Shaping a minibinder against a MepB family protein

A tyrosine stands on a helix of our target, a MepB family protein from Lacibacter luteus, with an arginine, a leucine and a glutamate nearby and loops on either side. Facing it is a helical minibinder of 69 residues. Every structure and outcome here is computed, and none has been measured.

Target: MSQANQLKEDNILYRQLYLAKESLFDLCNFELSDFVMEDESREYEACSFKLNDLRIRFRASKITPEKTGQFVTIWKRNKQNITAPFNQNDDFDFLIICSQDKNNFGLFIFSKTILADKGIITINNKDGKRGIRVYPNWNTVTNKQAEKTQRWQTKHFIDLRANEQPNLDSAKQLFGTS

Starting binder: MDVESLFTEEEKEALRRLIREAPPEEERALAHYQIVLGIRKRKGLSAFEAYNALDELEARLAEEERRAA

Predicted structure:
């Protein structure tokens, strides 16, 4: 048995990943495989896995007391054991960021293309970011920069709040499988 | 609403021990998952509903532990 198979049971230690699997991935009939917990950023549920053949980097954002939105780290250790942003050559197709605030719950599904376009990952030696703030659709933002950020981010967001049916067609479209 | 009715006495005591002993986060997460699994089997709740109930009871029990200490 591979180490990845022994770590399958460990994905249940990540509460928000478990919620995302039940609320969306299973309903879309996506098979979750090749789960690996990352060595860094475990408080943000940092892991990788496949949904069918799609390679996923996963994070759960955190509410911070003084700012609207939620913060999440999106870095890795490079070959020299130094923290670095993800880059265009890293082995992934999507970054998923799960956000929760009481009864509000949802997923940002960011392709590598949109991450590069927004300067979030390193491309052509232009450094990406080590962390970002995300603004789910339930946040009311009051400054112009946050409004711009929320506007583009929510185009990649699936609302999964408990009292509503998830928009499975939109999720499949964001993953490019519809 | 009576969130306590969703839990067995054994589950409530297990949660009190987690609060008092404050074990490492991985151990706490596994124990929380096992309680949630039990609630879901008995009550048919979604994972989201079960974890919300767990959080509510944990906050109440943590307050009780502070008063008892």

Each candidate is made from the template, the best design so far, and compared with it. Substitutions are always in the binder, and the residues they contact belong to the target.

Q: Binder H32 grazes R15, while A47 rests on the site's tyrosine, Y18, and makes a backbone hydrogen bond with E22. Does H32W+A47H improve predicted binding, or is it a liability?

A: It's a large liability. No reliable complex emerges, so we have no new contacts to read. Both side chains grow, and either may crowd the target helix.

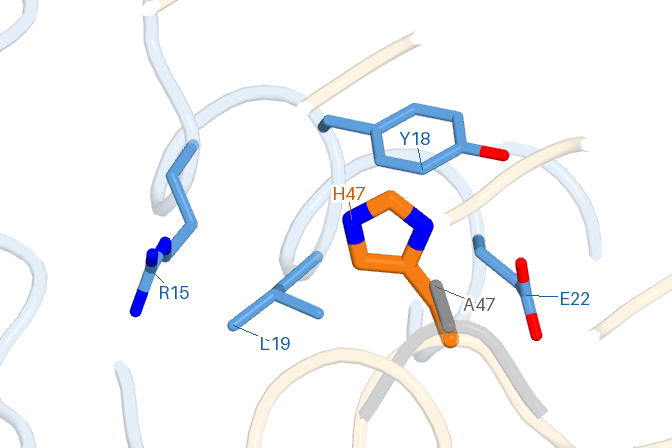
A47H laid onto the template's pose near R15, Y18, L19 and E22, with the old side chain gray, the new one orange and target residues blue. Dashes in these pictures mark polar contacts in a single prediction; the text counts only contacts that most of the models share.

Q: Binder Y51 lies against R15 and Y18. Is Y51W predicted to strengthen or weaken binding?

A: It is predicted to weaken it greatly, leaving the binder's placement uncertain. Tryptophan is aromatic too, but its double ring may not fit where tyrosine does.

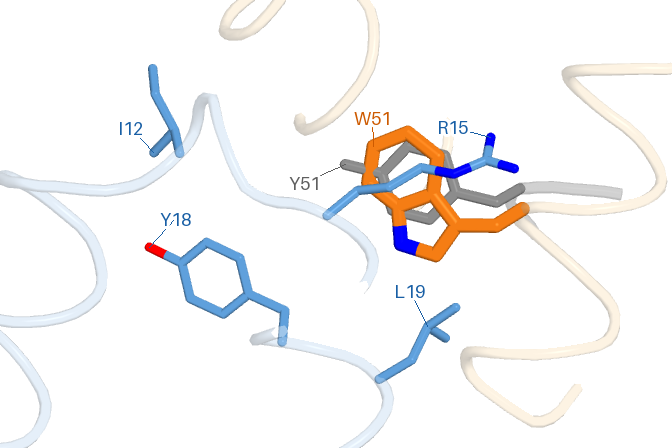
Y51W with target I12, R15, Y18 and L19.

Q: Binder Y33 covers I12 and Y18, and A47 sits by Y18 and E22. How does predicted affinity change with Y33E+A47R?

A: It falls steeply, and no dependable pose remains. Charges replace two residues that pack against Y18, and this pair cannot tell us which matters.

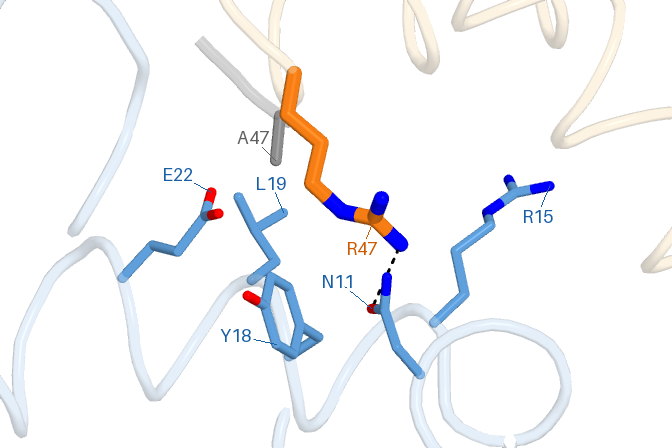
A47R with target N11, R15, Y18, L19 and E22.

Q: What would you expect from Y33E alone, replacing the ring that covers I12 and Y18?

A: Expect much weaker binding, again without a settled pose. This substitution suffices by itself, probably because a carboxylate suits that hydrophobic surface poorly.

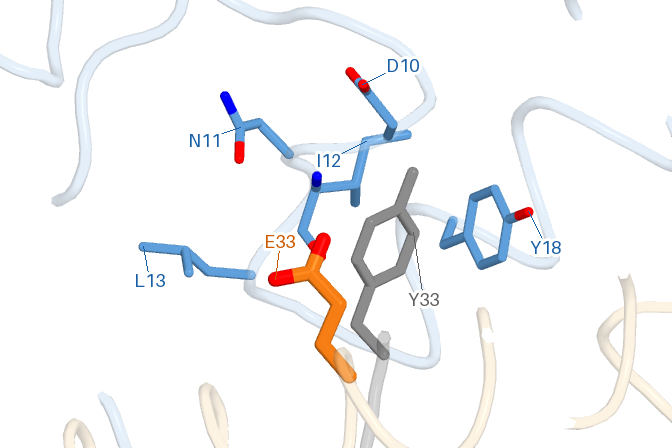
Y33E with target D10, N11, I12, L13 and Y18.

Q: Could A47K, replacing the alanine beside Y18 and E22, weaken the modelled interaction?

A: Yes, it likely weakens it severely, and the binder finds no clear placement. Lysine might seem a partner for E22, but the space probably admits only something small.

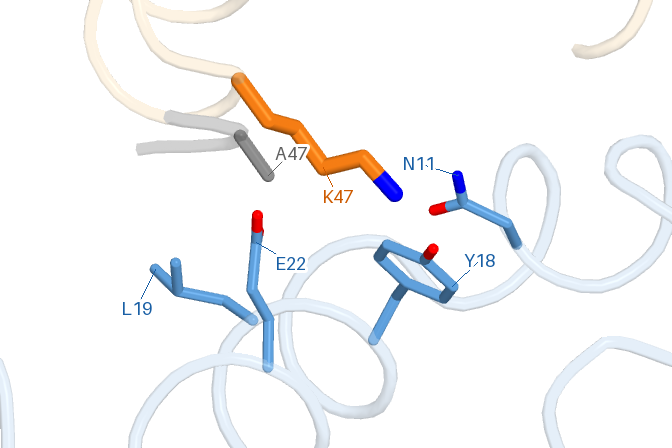
A47K with target N11, Y18, L19 and E22.

Q: Binder A47 and Y51 both touch Y18, with the first also meeting E22 and the second R15. Does A47F+Y51S help or hurt predicted binding?

A: It hurts badly, yielding no trustworthy complex. Phenylalanine may crowd position 47, while serine gives up the ring's packing at 51. Either could be responsible.

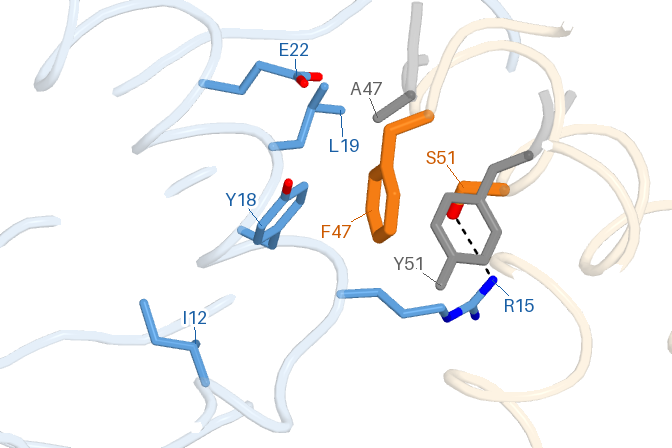
A47F+Y51S with target I12, R15, Y18, L19 and E22.

Q: Binder R40 hydrogen-bonds to Y18 and forms a salt bridge with E22, while F48 nestles among L19, N103, F105 and A162. Is R40M+F48S predicted to bind more strongly or more weakly?

A: More weakly. M40 only brushes Y18 and E22, and S48 hardly reaches L19 and A162. Binder Y51 picks up L19, but that apparently cannot offset losing both the polar bonds and the hydrophobic packing.

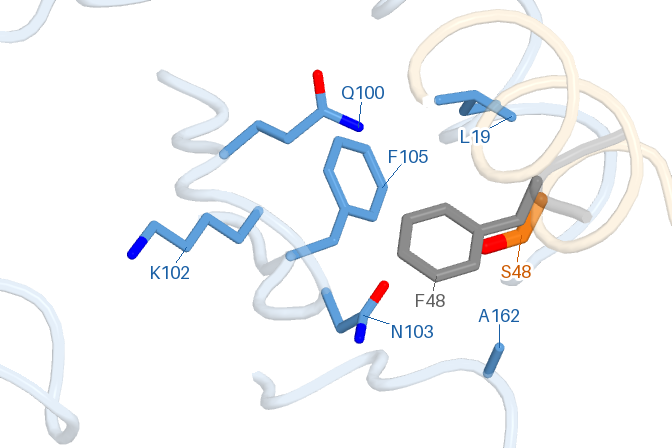
F48S with target L19, Q100, K102, N103, F105 and A162.

Q: Binder D55 forms a salt bridge with R15. What happens to predicted affinity with D55G?

A: It drops sharply, and the pose becomes uncertain. Glycine removes the charge pairing and may also loosen the binder's third helix.

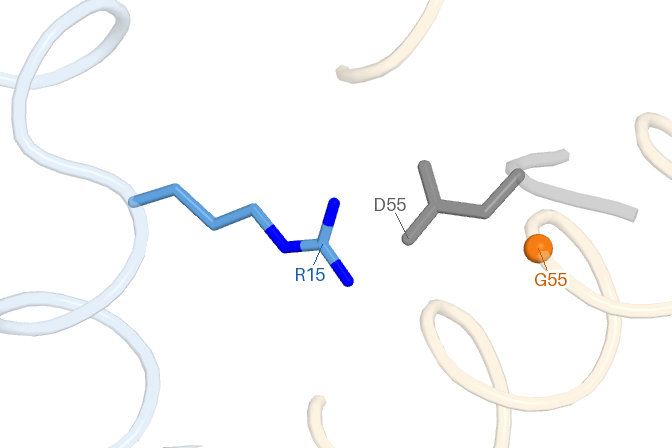
D55G with target R15.

Q: Return to binder F48, among L19, N103, F105 and A162. What would you expect from F48Y?

A: Expect far weaker binding. Y48 packs against L19, Q100, N103 and A162 and hydrogen-bonds to the backbone of K102 and N103. However, it loses F105, and binder N52 loses its hydrogen bond to N103. The hydroxyl may pull the ring out of its hydrophobic seat, so new hydrogen bonds need not mean a gain.

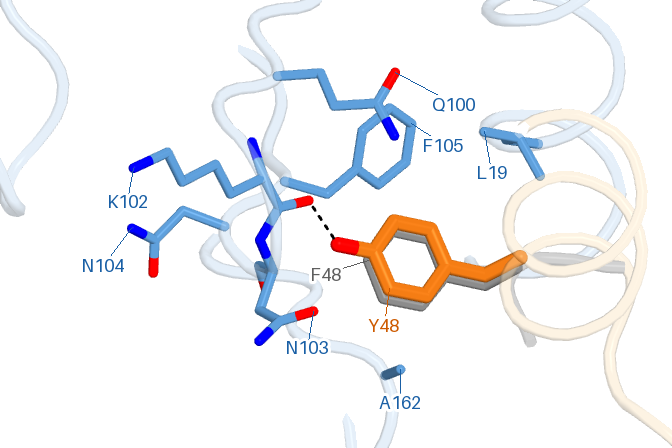
F48Y with target L19, Q100, K102, N103, N104, F105 and A162.

Q: Binder E26 leans on L13, and S46, in a loop, skims E22. Could E26Y+S46T weaken the modelled interaction?

A: Unlikely; it should stay similar. Y26 still meets L13, T46 still skims E22, and binder Y33 adds contact with L13. Both positions seem tolerant of these changes, but we keep the starting design as the template.

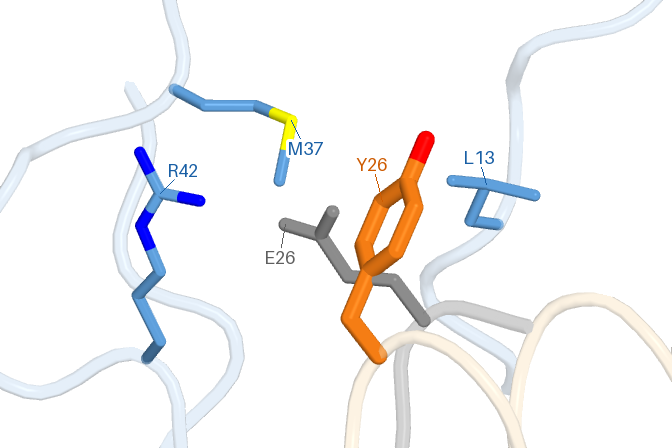
E26Y with target L13, M37 and R42.

Q: Binder E25 has no lasting contact with the target. Does E25W improve predicted binding, or is it a liability?

A: It improves it, and this candidate becomes the template. W25 packs against L13, Y14, M37 and R42. The broad ring probably pays by covering previously unused surface, where it can meet hydrophobic side chains and lie along an arginine.

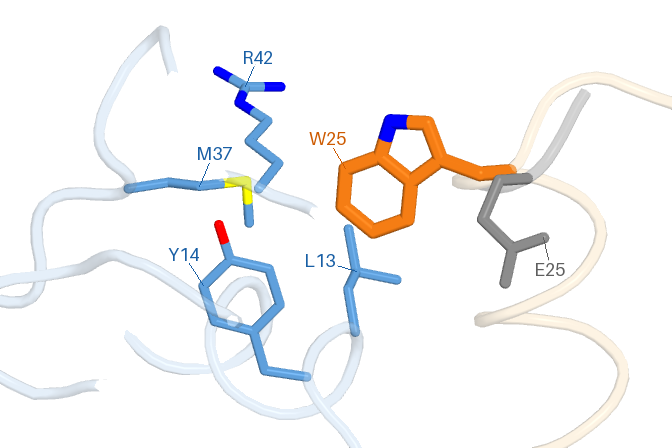
E25W with target L13, Y14, M37 and R42.

Q: Binder A29 touches L13, and D55 pairs with R15. Is A29H+D55F predicted to strengthen or weaken binding?

A: It is predicted to weaken it greatly, with no convincing pose. Losing the salt bridge would fit what we saw with D55G, though histidine may also crowd L13.

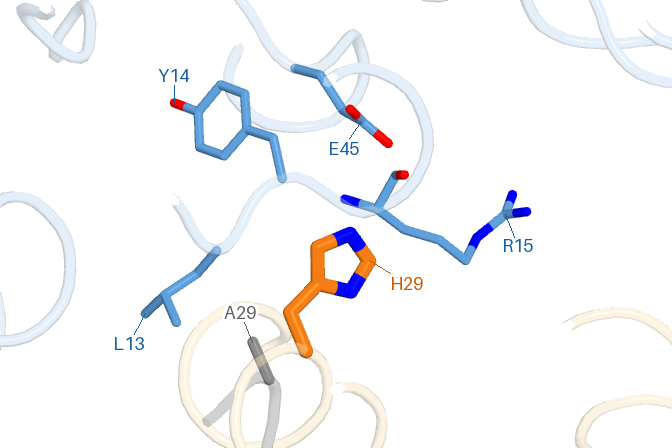
A29H with target L13, Y14, R15 and E45.

Q: In the template, binder F48 contacts L19, Q100, N103, F105 and A162, and N52 hydrogen-bonds to N103. How does predicted affinity respond to F48L+N52V?

A: It rises, and both substitutions enter the template. L48 keeps L19, F105 and A162, while V52 packs against K102 and N103. Leucine may fill the hydrophobic pocket more comfortably, leaving the neighboring loop to valine, but we cannot divide the credit.

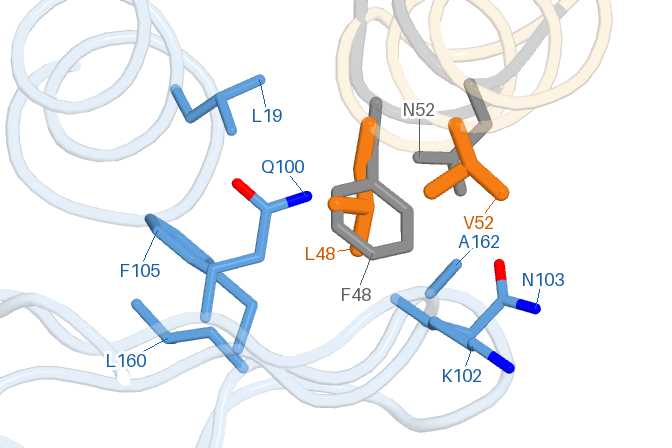
F48L+N52V with target L19, Q100, K102, N103, F105, L160 and A162.

Q: Binder E26 now touches L13 and forms a salt bridge with R42, while Y33 covers I12 and Y18. What would you expect from E26Q+Y33L?

A: Expect stronger binding, probably, and we carry both forward. Q26 keeps L13 without the salt bridge. L33 keeps I12 and Y18 and adds D10 and N11, while binder L30 gains L13 and binder L37 gains E9 and D10. Unlike glutamate, leucine keeps position 33 hydrophobic, and its smaller size may let the helix settle against this loop. Neither substitution is tested alone.

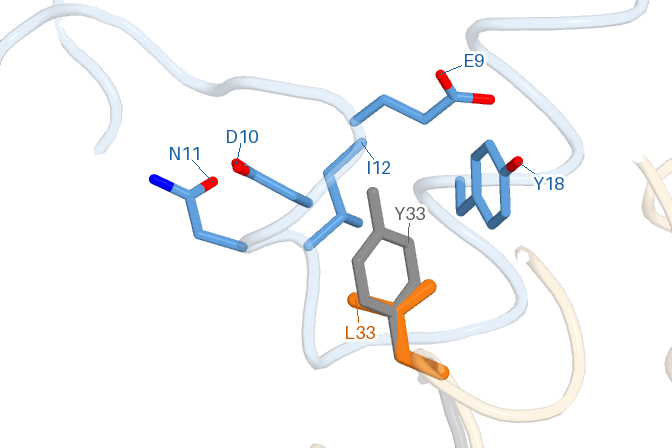
Y33L with target E9, D10, N11, I12 and Y18.

Q: Binder S46 lightly touches E22 and A162, and Y51 lies against R15 and Y18. Could S46N+Y51Q weaken the modelled interaction?

A: Yes, very likely and by a wide margin, with no reliable placement left. Losing the tyrosine ring is a plausible cause, given the other candidates altered at 51, though S46N may contribute.

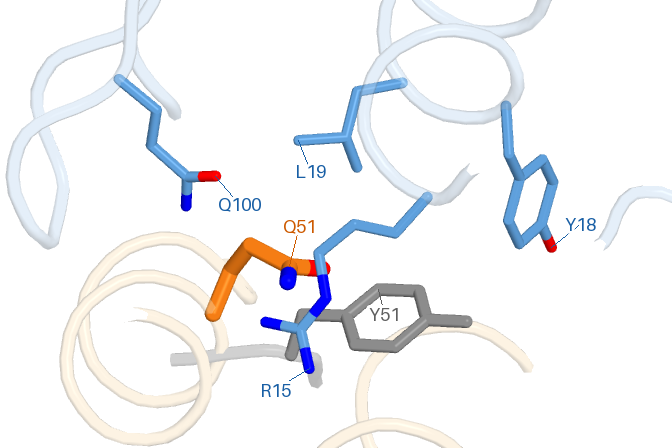
Y51Q laid onto the template's pose near target R15, Y18, L19 and Q100.

Q: Binder H32 grazes R15, and V52 packs against K102 and N103. Does H32Q+V52S help or hurt predicted binding?

A: It hurts, and the template stands. Q32 still only grazes R15, while S52 hydrogen-bonds to N103 and the backbone of K102. Those bonds may be worth less than valine's packing, since water can supply similar ones, but H32Q is not ruled out.

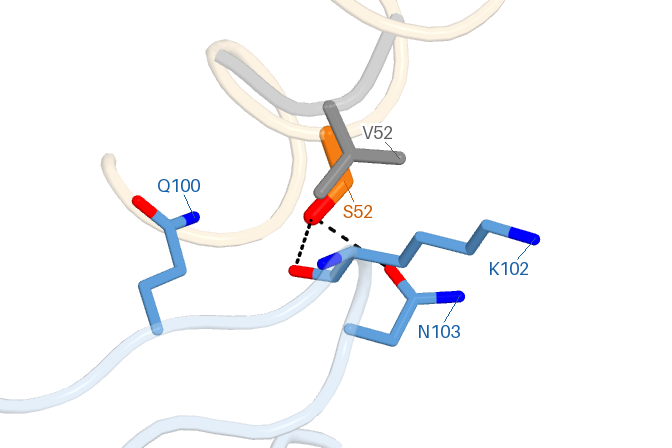
V52S with target Q100, K102 and N103.

The best design overall carries E25W+E26Q+Y33L+F48L+N52V. It is predicted to bind far better than the starting design, and its modelled interface is well defined.

Final binder: MDVESLFTEEEKEALRRLIREAPPWQERALAHLQIVLGIRKRKGLSALEAYVALDELEARLAEEERRAA

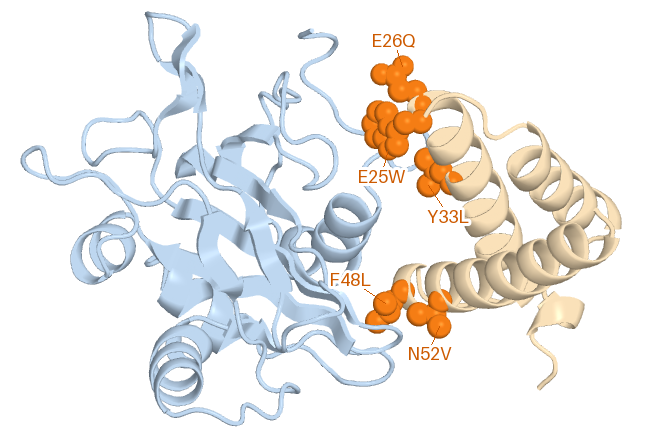
The final complex, with the target pale blue, the binder pale orange and side chains that differ from the start as orange spheres.

So what does this target want? Around its Y18, the predictions favor a small alanine at binder position 47, tyrosine at 51 and a hydrophobic residue at 33, with leucine in the best design. They favor keeping binder D55 paired with target R15, and probably binder R40, which ends up bonded to target E9, Y18 and E22.

On one flank, they favor a large aromatic at binder 25 over target L13, Y14, M37 and R42, with binder Q26, A29 and L30 also meeting L13, and binder L37 on E9 and D10. On the other, they favor leucine at 48 against target L19, F105, R161 and A162, together with valine at 52 against K102 and N103.

The predictions argue against bulk at 47, glutamate at 33, replacing the tyrosine at 51 or the aspartate at 55, and trading nonpolar packing for hydroxyl groups at 48 or 52. The evidence is firmest where a substitution stands alone.